Client: What chemical problem does this site on the Rhodanobacteraceae integrase pose for an antibody Fv?

Consultant: Its helices and loops mix exposed charges with hydrophobic patches, so a binder must cover the greasy parts while finding partners for the polar groups it buries. The structures are all computed, and each substitution's effect is inferred from a model's assessment of the interface, not measured.

Client: The target sequence is: MTLRKPHSGKYLRPASEIALQSEQRLHKSLVRIGNDAAHYLRCFRTAHGRQLALNRVNAGIYVWTEAVWEHAPNRFQTMRKKRYTEHQPRIATLEANAARLYKGNPADYWCFPTLGDLDAFTDWYKAL

The starting design is: VH: EVQLQQSGPELVKPGASVKMSCKASGYTITSYSMHWVKQKPGQGLEWIGYIIPNTGDTKYNEKFKGKATLTSDKSSSTAYMELSSLTSEDSAVYYCARDTPLEYWGQGTLVTVSA VL: DIVMTQSPATLSVTPGDRVSLSCRASQSVSKFLHWYRQKSHESPRLLIKYATKLESGIPSRFSGSGSGSDFTLSINSVEPEDVGVYYCQNDYSVELTFGSGTKLEIK

Computed backbone of the complex, before any changes:
């Protein structure tokens, strides 16, 4: 694996295959927001304005959402990774790219085992 | 083109074990789960469980715990199910199906348990 | 376990009839309900996903409705090729369950 060096002198880790596949599915289902300068996140919104951000480099499907954990269907119960209260710090790139997921708001972090799990979650999430 | 090709029919004796295969093509097997479904002759569909080939994680219908064992081989894009301690109640067609909703199905493997 | 109850068990119709097949869940499954048709000696085929979404390649005479615990599969004008057994399936919980099926036959 050869990492491409940006003009800043730091190397960027390439996105995993499953993260790229996830990104393509989300792009077909949701509205892309934010910009490509956020190398490690790809951010989206639903038609109702709810935000979702994909962690682009993980070797799994890791996703930030608005705080919906308590209302999510039971099938996603084991896919919950972490709940963030409105005061808890989190990655800074969310501020400019998916502000509803950044500090000042509660947010949820998920790991979906498969693309089918991602699709099922996205279909539910966008209806909220 | 997504295809699931299952192994051929099995005629086996009570008390034996059988291992059947489901070879996947046309997609990335590590991005999806593989489900297994039982159908006794003239009867309905019964979910056995799934495997996630990427991680090896499995989930079983409680009824099939200890009866069915799900495995996979990422390098050959093949999922397997082994049925142990066979009885006449295990005589059925067994399907593999990709993910949920169960969009792609194999053709089924007929297992006949006969003395 | 979520029990899926289908009715009627058998439905005999004339080509051109509009038919409705019922599926009830023992508790809410939201919209995580899928419909399959199995023709004689074939594998099941997905028809409707998430209660209302028509699967690609399925004729538009098929439609699905409902949410929560009461679901309906409708065939606007039955054709002879629609003969088979129709199953509903919950996808709300980790353990999947199928209904017992509705057999559709032509008079």
């Amino acid at each position: 694996m050869t990492l491409r060096k940006p003009h800043s002198g730091k190397y960027l880790r390439p996105a995993s295959e499953i993260a790229l596949q996830s990104e393509q599915r989300l792009h077909k289902s949701l509205v892309r927001i934010g910009n490509d300068a956020a190398h490690y996140l790809r951010c989206f919104r639903t038609a109702h304005g709810r935000q979702l951000a994909l962690n682009r480099v993980n070797a799994g499907i890791y996703v930030w959402t608005e705080a919906v954990w308590e209302h999510a269907p039971n099938r996603f119960q084991t896919m919950r990774k972490k709940r963030y209260t409105e005061h808890q710090p989190r990655i800074a790139t969310l501020e400019a790219n998916a502000a509803r997921l950044y500090k000042g708001n509660p947010a949820d972090y998920w790991c979906f085992p498969t693309l089918g799990d991602l699709d099922a979650f996205t279909d539910w999430y966008k209806a909220l | 083109e997504v295809q699931l090709q299952q192994s051929g029919p099995e005629l086996v004796k009570p008390g034996a074990s059988v291992k059947m295969s489901c070879k996947a093509s046309g997609y990335t097997i590590t991005s999806y789960s593989m489900h297994w479904v039982k159908q006794k002759p003239g009867q309905g569909l019964e979910w056995i469980g799934y495997i996630i080939p990427n991680t090896g994680d499995t989930k079983y219908n409680e009824k099939f715990k200890g009866k069915a064992t799900l495995t996979s081989d990422k390098s050959s894009s093949t999922a397997y199910m082994e049925l142990s301690s066979l009885t006449s109640e295990d005589s059925a067609v067994y399907y593999c199906a990709r993910d949920t909703p169960l969009e792609y199905w194999g053709q089924g493997t007929l297992v006949t348990v006969s003395a | 376990d979520i029990v899926m109850t289908q009715s009627p068990a058998t439905l005999s119709v004339t080509p051109g009839d509009r038919v409705s097949l019922s599926c009830r869940a023992s508790q809410s499954v939201s919209k995580f309900l899928h419909w399959y048709r199995q023709k004689s000696h074939e594998s099941p085929r997905l028809l409707i996903k998430y209660a209302t979404k028509l699967e690609s390649g399925i004729p538009s005479r098929f439609s699905g409705s409902g949410s929560g615990s009461d679901f309906t599969l409708s065939i606007n004008s039955v054709e002879p090729e629609d003969v088979g057994v129709y199953y509903c399936q919950n996808d709300y919980s980790v353990e999947l369950t199928f209904g017992s099926g509705t057999k559709l036959e032509i008079k």

Where does it sit?

Consultant: The heavy chain (HC) meets the target around Gln21, Arg25 and Leu115, and the light chain (LC) around Pro73, Arg75 and Asp123. Numbering is sequential along each chain, and each step builds on the best design so far.

Client: What do HC S33A and LC F32Y do together?

Consultant: They are predicted to weaken binding, and the model finds no reliable pose. HC Ser33 in CDR-H1 only grazes the target's Thr114, whereas LC Phe32 in CDR-L1 lies against Pro73, Arg75, Phe76, Ala120 and Trp124. An added hydroxyl might fit poorly in that largely nonpolar pocket, but either substitution could be responsible.

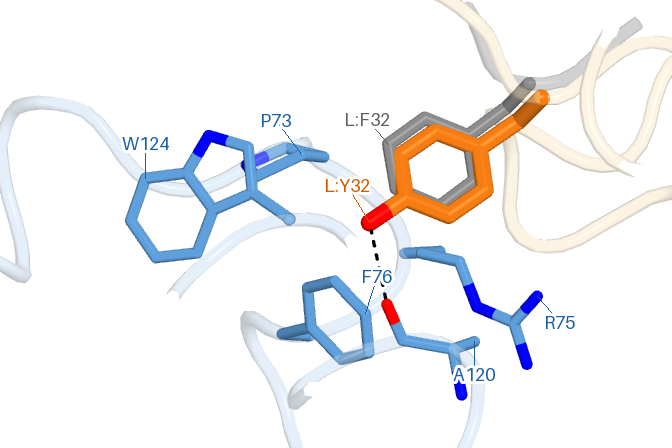
LC F32Y near Pro73, Arg75, Phe76, Ala120 and Trp124, with the old side chain gray, the new one orange and the target's residues blue. Throughout, dashed lines are the polar contacts of just the one model drawn; the discussion ignores those that don't recur across predictions.

Client: And HC S31D with LC S93Y?

Consultant: Computed binding goes down sharply, again without a dependable pose. HC Ser31 in CDR-H1 hydrogen-bonds to the target's Gln21 and rests on Leu115, while LC Ser93 in CDR-L3 just brushes Arg75. A charge beside leucine could be costly, as could a bulky tyrosine; this step cannot separate them.

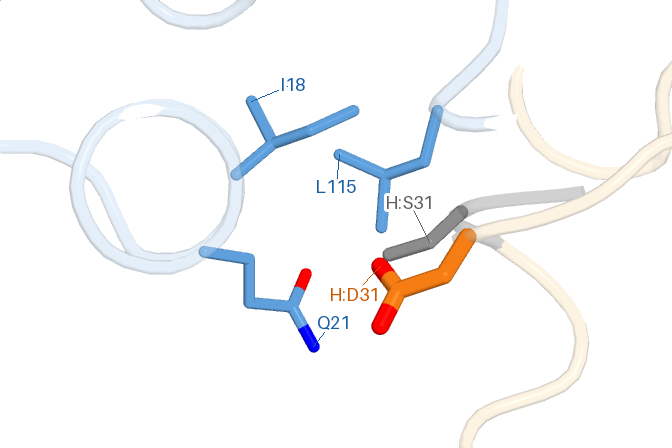
HC S31D near Ile18, Gln21 and Leu115, with the variant laid onto the earlier design's pose.

Client: What about LC V94L?

Consultant: This design is more likely to bind, by the model, and becomes the best design so far. Valine at this CDR-L3 position skims only the target's Arg75; leucine also reaches lightly toward Thr78 and Met79. Its extra length may cover some nonpolar surface, although the contacts are faint and LC Phe32 loses its packing on Trp124.

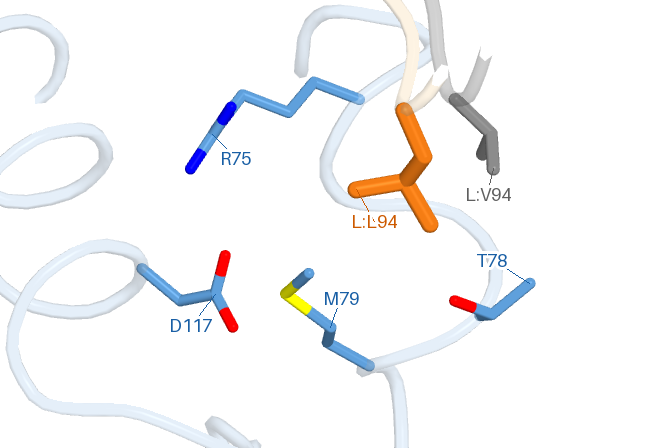
LC V94L near Arg75, Thr78, Met79 and Asp117.

Client: How does LC K31R fare?

Consultant: It is predicted to strengthen binding, so it is carried forward with LC Leu94. In CDR-L1, arginine keeps lysine's salt bridge to the target's Asp123 and adds packing on Ala127, while LC Phe32 regains Trp124. The longer, flat-ended side chain plausibly covers more of the helix while still pairing its charge.

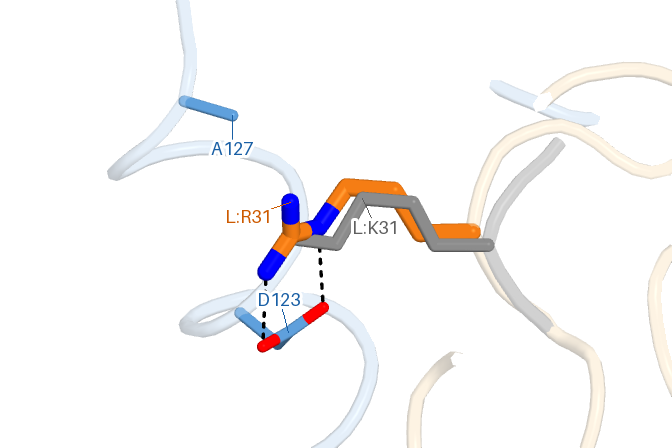
LC K31R beside Asp123 and Ala127.

Client: What happens with HC S31T and LC Y92L?

Consultant: Computed binding goes down. Threonine keeps serine's packing and backbone hydrogen bond with the target's Leu115 and gains Ile18, but loses Gln21. In CDR-L3, leucine retains the backbone bond to Arg75 but gives up tyrosine's packing on Pro73 and Asn74. Other contacts shift too, including a lost hydrogen bond from HC Asp99 to Thr114, so the cost cannot be assigned from this pair.

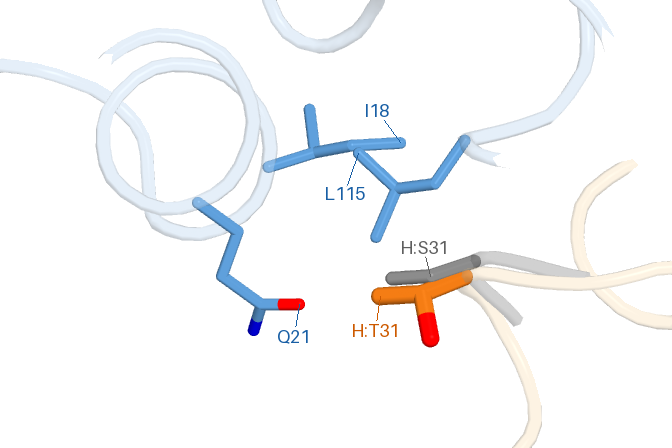
HC S31T near Ile18, Gln21 and Leu115.

Client: And LC S30V?

Consultant: Predicted binding is essentially unchanged, and serine stays. This CDR-L1 serine scarcely reaches the target's Trp124, and valine has no consistent contact, which suggests a peripheral position. Added packing elsewhere, on Ile18 and Met79, brings no net gain.

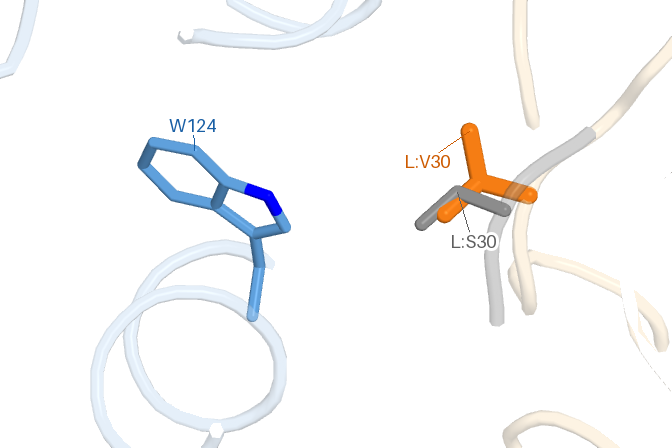
LC S30V near Trp124.

Client: What does LC L94F do?

Consultant: It makes the design less likely to bind, by the model. Phenylalanine loses leucine's light contacts with the target's Thr78 and Met79, leaving only a graze of Arg75. LC Arg31 gains packing on Asp123, but LC Tyr50 loses a hydrogen bond to the Ala120 backbone. A rigid ring may fit here less easily than leucine.

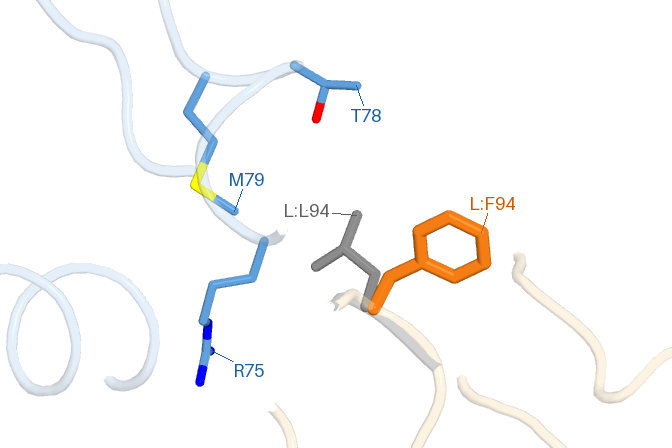
LC L94F near Arg75, Thr78 and Met79.

Client: And LC D91G with LC L94Y?

Consultant: Together they are predicted to weaken binding greatly, leaving no trustworthy pose. Glycine removes the CDR-L3 carboxylate that forms a salt bridge with the target's Arg75, and may loosen the loop. Tyrosine puts another ring at LC position 94. Both are plausible liabilities, and their shares are unknown.

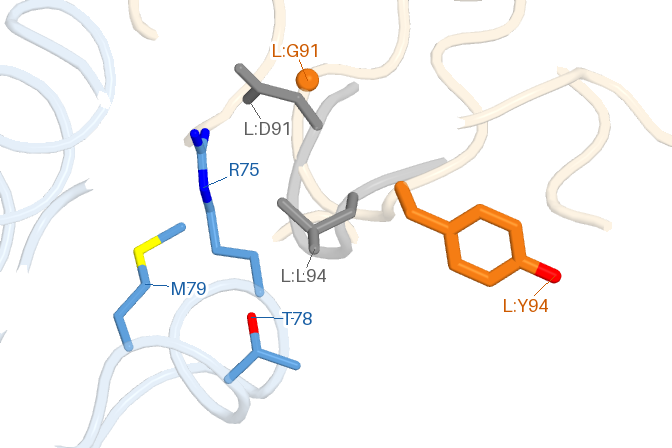
LC L94Y and LC D91G near Arg75, Thr78 and Met79.

Client: What about HC S31T alone?

Consultant: Computed binding goes down, so this substitution is unfavorable even without LC Y92L. Threonine again keeps the target's Leu115 and trades the Gln21 hydrogen bond for packing on Ile18. That single new patch apparently does not repay losing Gln21 altogether.

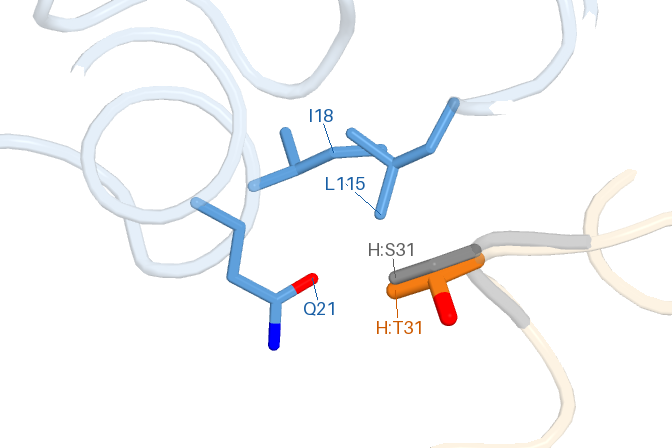
HC S31T near Ile18, Gln21 and Leu115.

Client: How do HC S31M and LC S93N fare?

Consultant: The pair is predicted to strengthen binding, and both join the best design so far. Methionine gives up serine's hydrogen bond to the target's Gln21, but lies along Glu17, Ile18, Gln21 and Leu115 and keeps the backbone bond to Leu115. Asparagine turns a glancing contact with Asn74 into a hydrogen bond. HC Asp99 loses its bond to Thr114, while LC Lys53 is no longer close to the like-charged Lys126. Broader packing and the amide pairing could each help; neither is isolated.

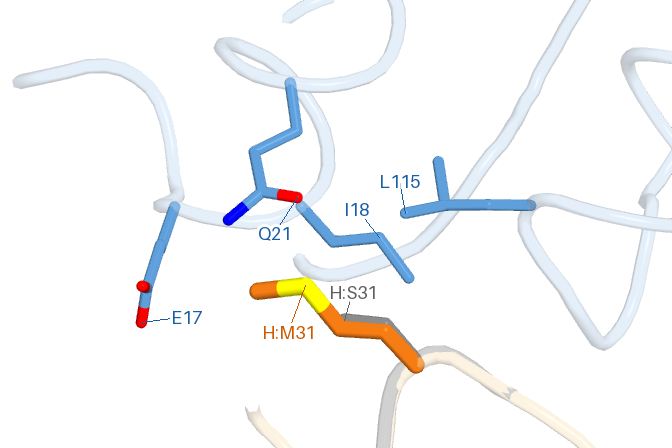
HC S31M near Glu17, Ile18, Gln21 and Leu115.

Client: What follows from HC Y32Q?

Consultant: The design is less likely to bind, by the model. Glutamine at this CDR-H1 position still rests on the target's Leu115 but loses tyrosine's hydrogen bond to Arg25. Neighboring HC Met31 also loses packing on Glu17, Gln21 and Leu115, although HC Thr100 gains a hydrogen bond to Arg75. The ring may both deliver its hydroxyl and brace the loop.

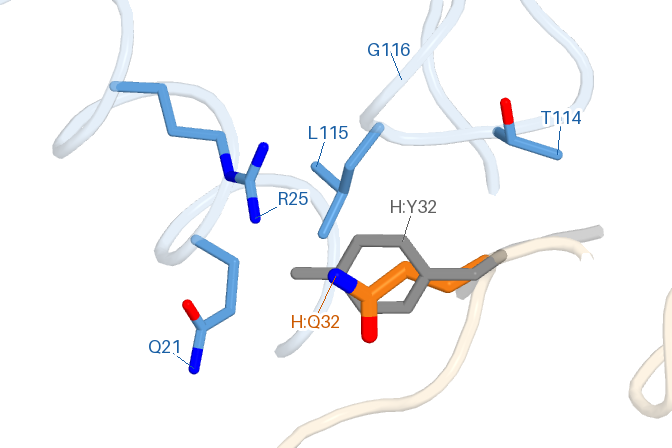
HC Y32Q near Gln21, Arg25, Thr114, Leu115 and Gly116.

Client: And HC D99T?

Consultant: Computed binding goes down steeply, and no convincing pose remains. This CDR-H3 aspartate hydrogen-bonds to the backbone of the target's Gly116. Neutral, branched threonine probably cannot reproduce the carboxylate's reach and strength as an acceptor.

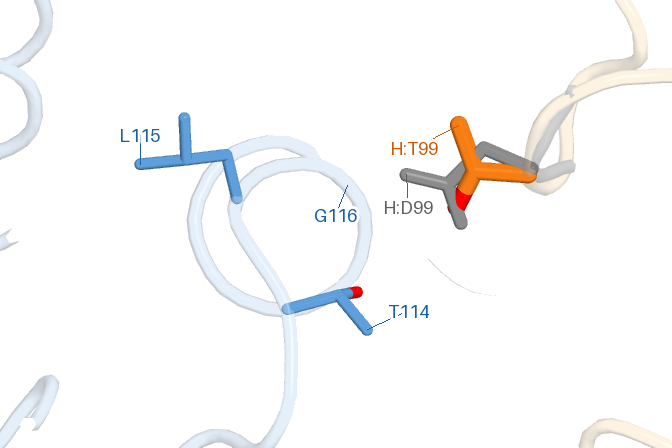
HC D99T near Thr114, Leu115 and Gly116, with the variant laid onto the earlier design's pose.

Client: What does LC F32L do?

Consultant: Computed binding goes up, making this the best design so far. Leucine keeps the target's Pro73 and Arg75 but gives up phenylalanine's packing on Phe76, Ala120 and Trp124. At Thr114, HC Asp99 regains its hydrogen bond and HC Ile52 loses its packing. The contacts do not clearly explain the gain; perhaps a smaller side chain lets the Fv settle more comfortably.

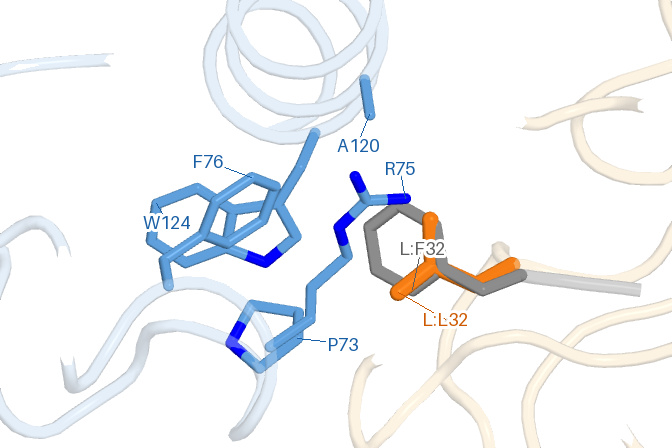
LC F32L near Pro73, Arg75, Phe76, Ala120 and Trp124.

Client: And LC S30L?

Consultant: It is predicted to weaken binding. Leucine packs against the target's Pro73, where serine only skims Pro73 and Trp124. That added contact does not explain the decline, but as with valine, a greasier residue here brings no benefit.

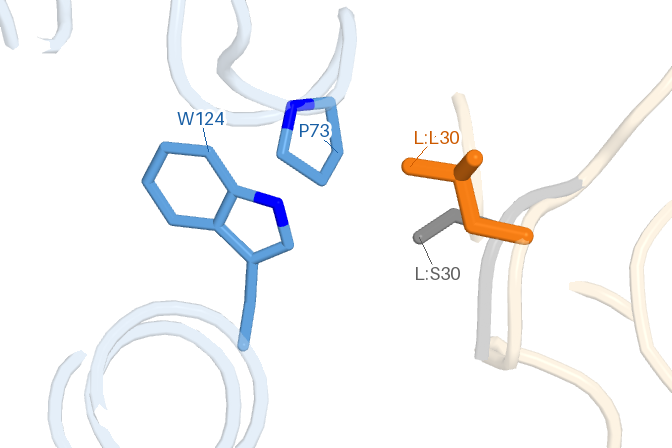
LC S30L near Pro73 and Trp124.

Client: What about HC Y32N with LC Y92N?

Consultant: By the model, that design is far less likely to bind. HC Asn32 loses the target's Arg25 and only brushes Thr114 and Leu115, while HC Met31 loses much of its packing, as it does beside glutamine. LC Asn92 adds hydrogen bonds to the Asn74 and Arg75 backbone but surrenders the ring's packing on Pro73 and Asn74. The new bonds and scattered packing gains apparently cannot replace two aromatic surfaces, though each substitution's share is unresolved.

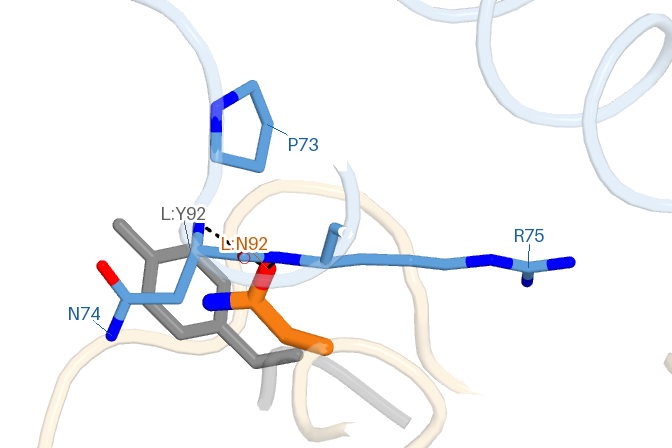
LC Y92N near Pro73, Asn74 and Arg75.

Client: Which design is best overall?

Consultant: The one carrying HC S31M with LC K31R, F32L, S93N and V94L. It is far more likely to bind than the starting design, by the model, and its predicted interface is confident.

Its sequence is: VH: EVQLQQSGPELVKPGASVKMSCKASGYTITMYSMHWVKQKPGQGLEWIGYIIPNTGDTKYNEKFKGKATLTSDKSSSTAYMELSSLTSEDSAVYYCARDTPLEYWGQGTLVTVSA VL: DIVMTQSPATLSVTPGDRVSLSCRASQSVSRLLHWYRQKSHESPRLLIKYATKLESGIPSRFSGSGSGSDFTLSINSVEPEDVGVYYCQNDYNLELTFGSGTKLEIK

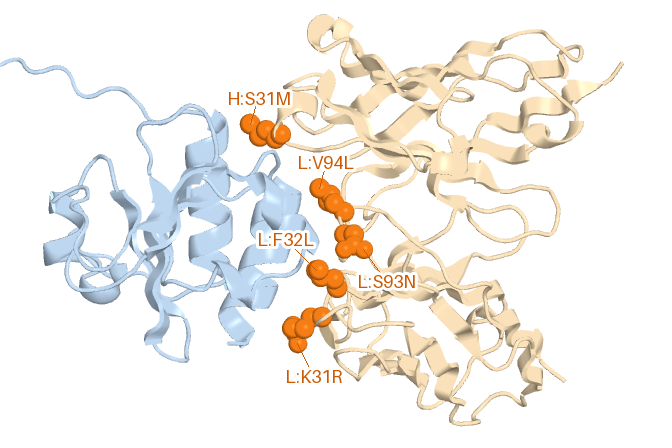
The whole final complex, with the target pale blue, the binder pale orange and the side chains that differ from the start as orange spheres.

Client: So what does this target want from a binder?

Consultant: The predictions favor polar anchors with well-fitted packing around them. On the HC, they favor Asp99 against the target's Thr114 and Gly116, and Tyr32 spanning Arg25 and Leu115. Flexible HC Met31 along the Glu17 to Gln21 helix and LC Asn93 at Asn74 are favored as a pair.

On the LC, they favor Arg31 opposite Asp123, and medium-sized leucines at 32 and 94 beside Arg75. The best modelled interface also keeps LC Asp91 paired with Arg75 and LC Tyr92 on Pro73, though these are only ever changed alongside other residues. LC Tyr50 and Lys53 at Asp123, and HC Thr100 at Arg75, contribute contacts but go untested.

The predictions disfavor threonine at HC 31 or 99, amides in place of HC Tyr32, a ring at LC 94 and leucine at LC 30. Here, fit appears to matter more than sheer hydrophobic bulk.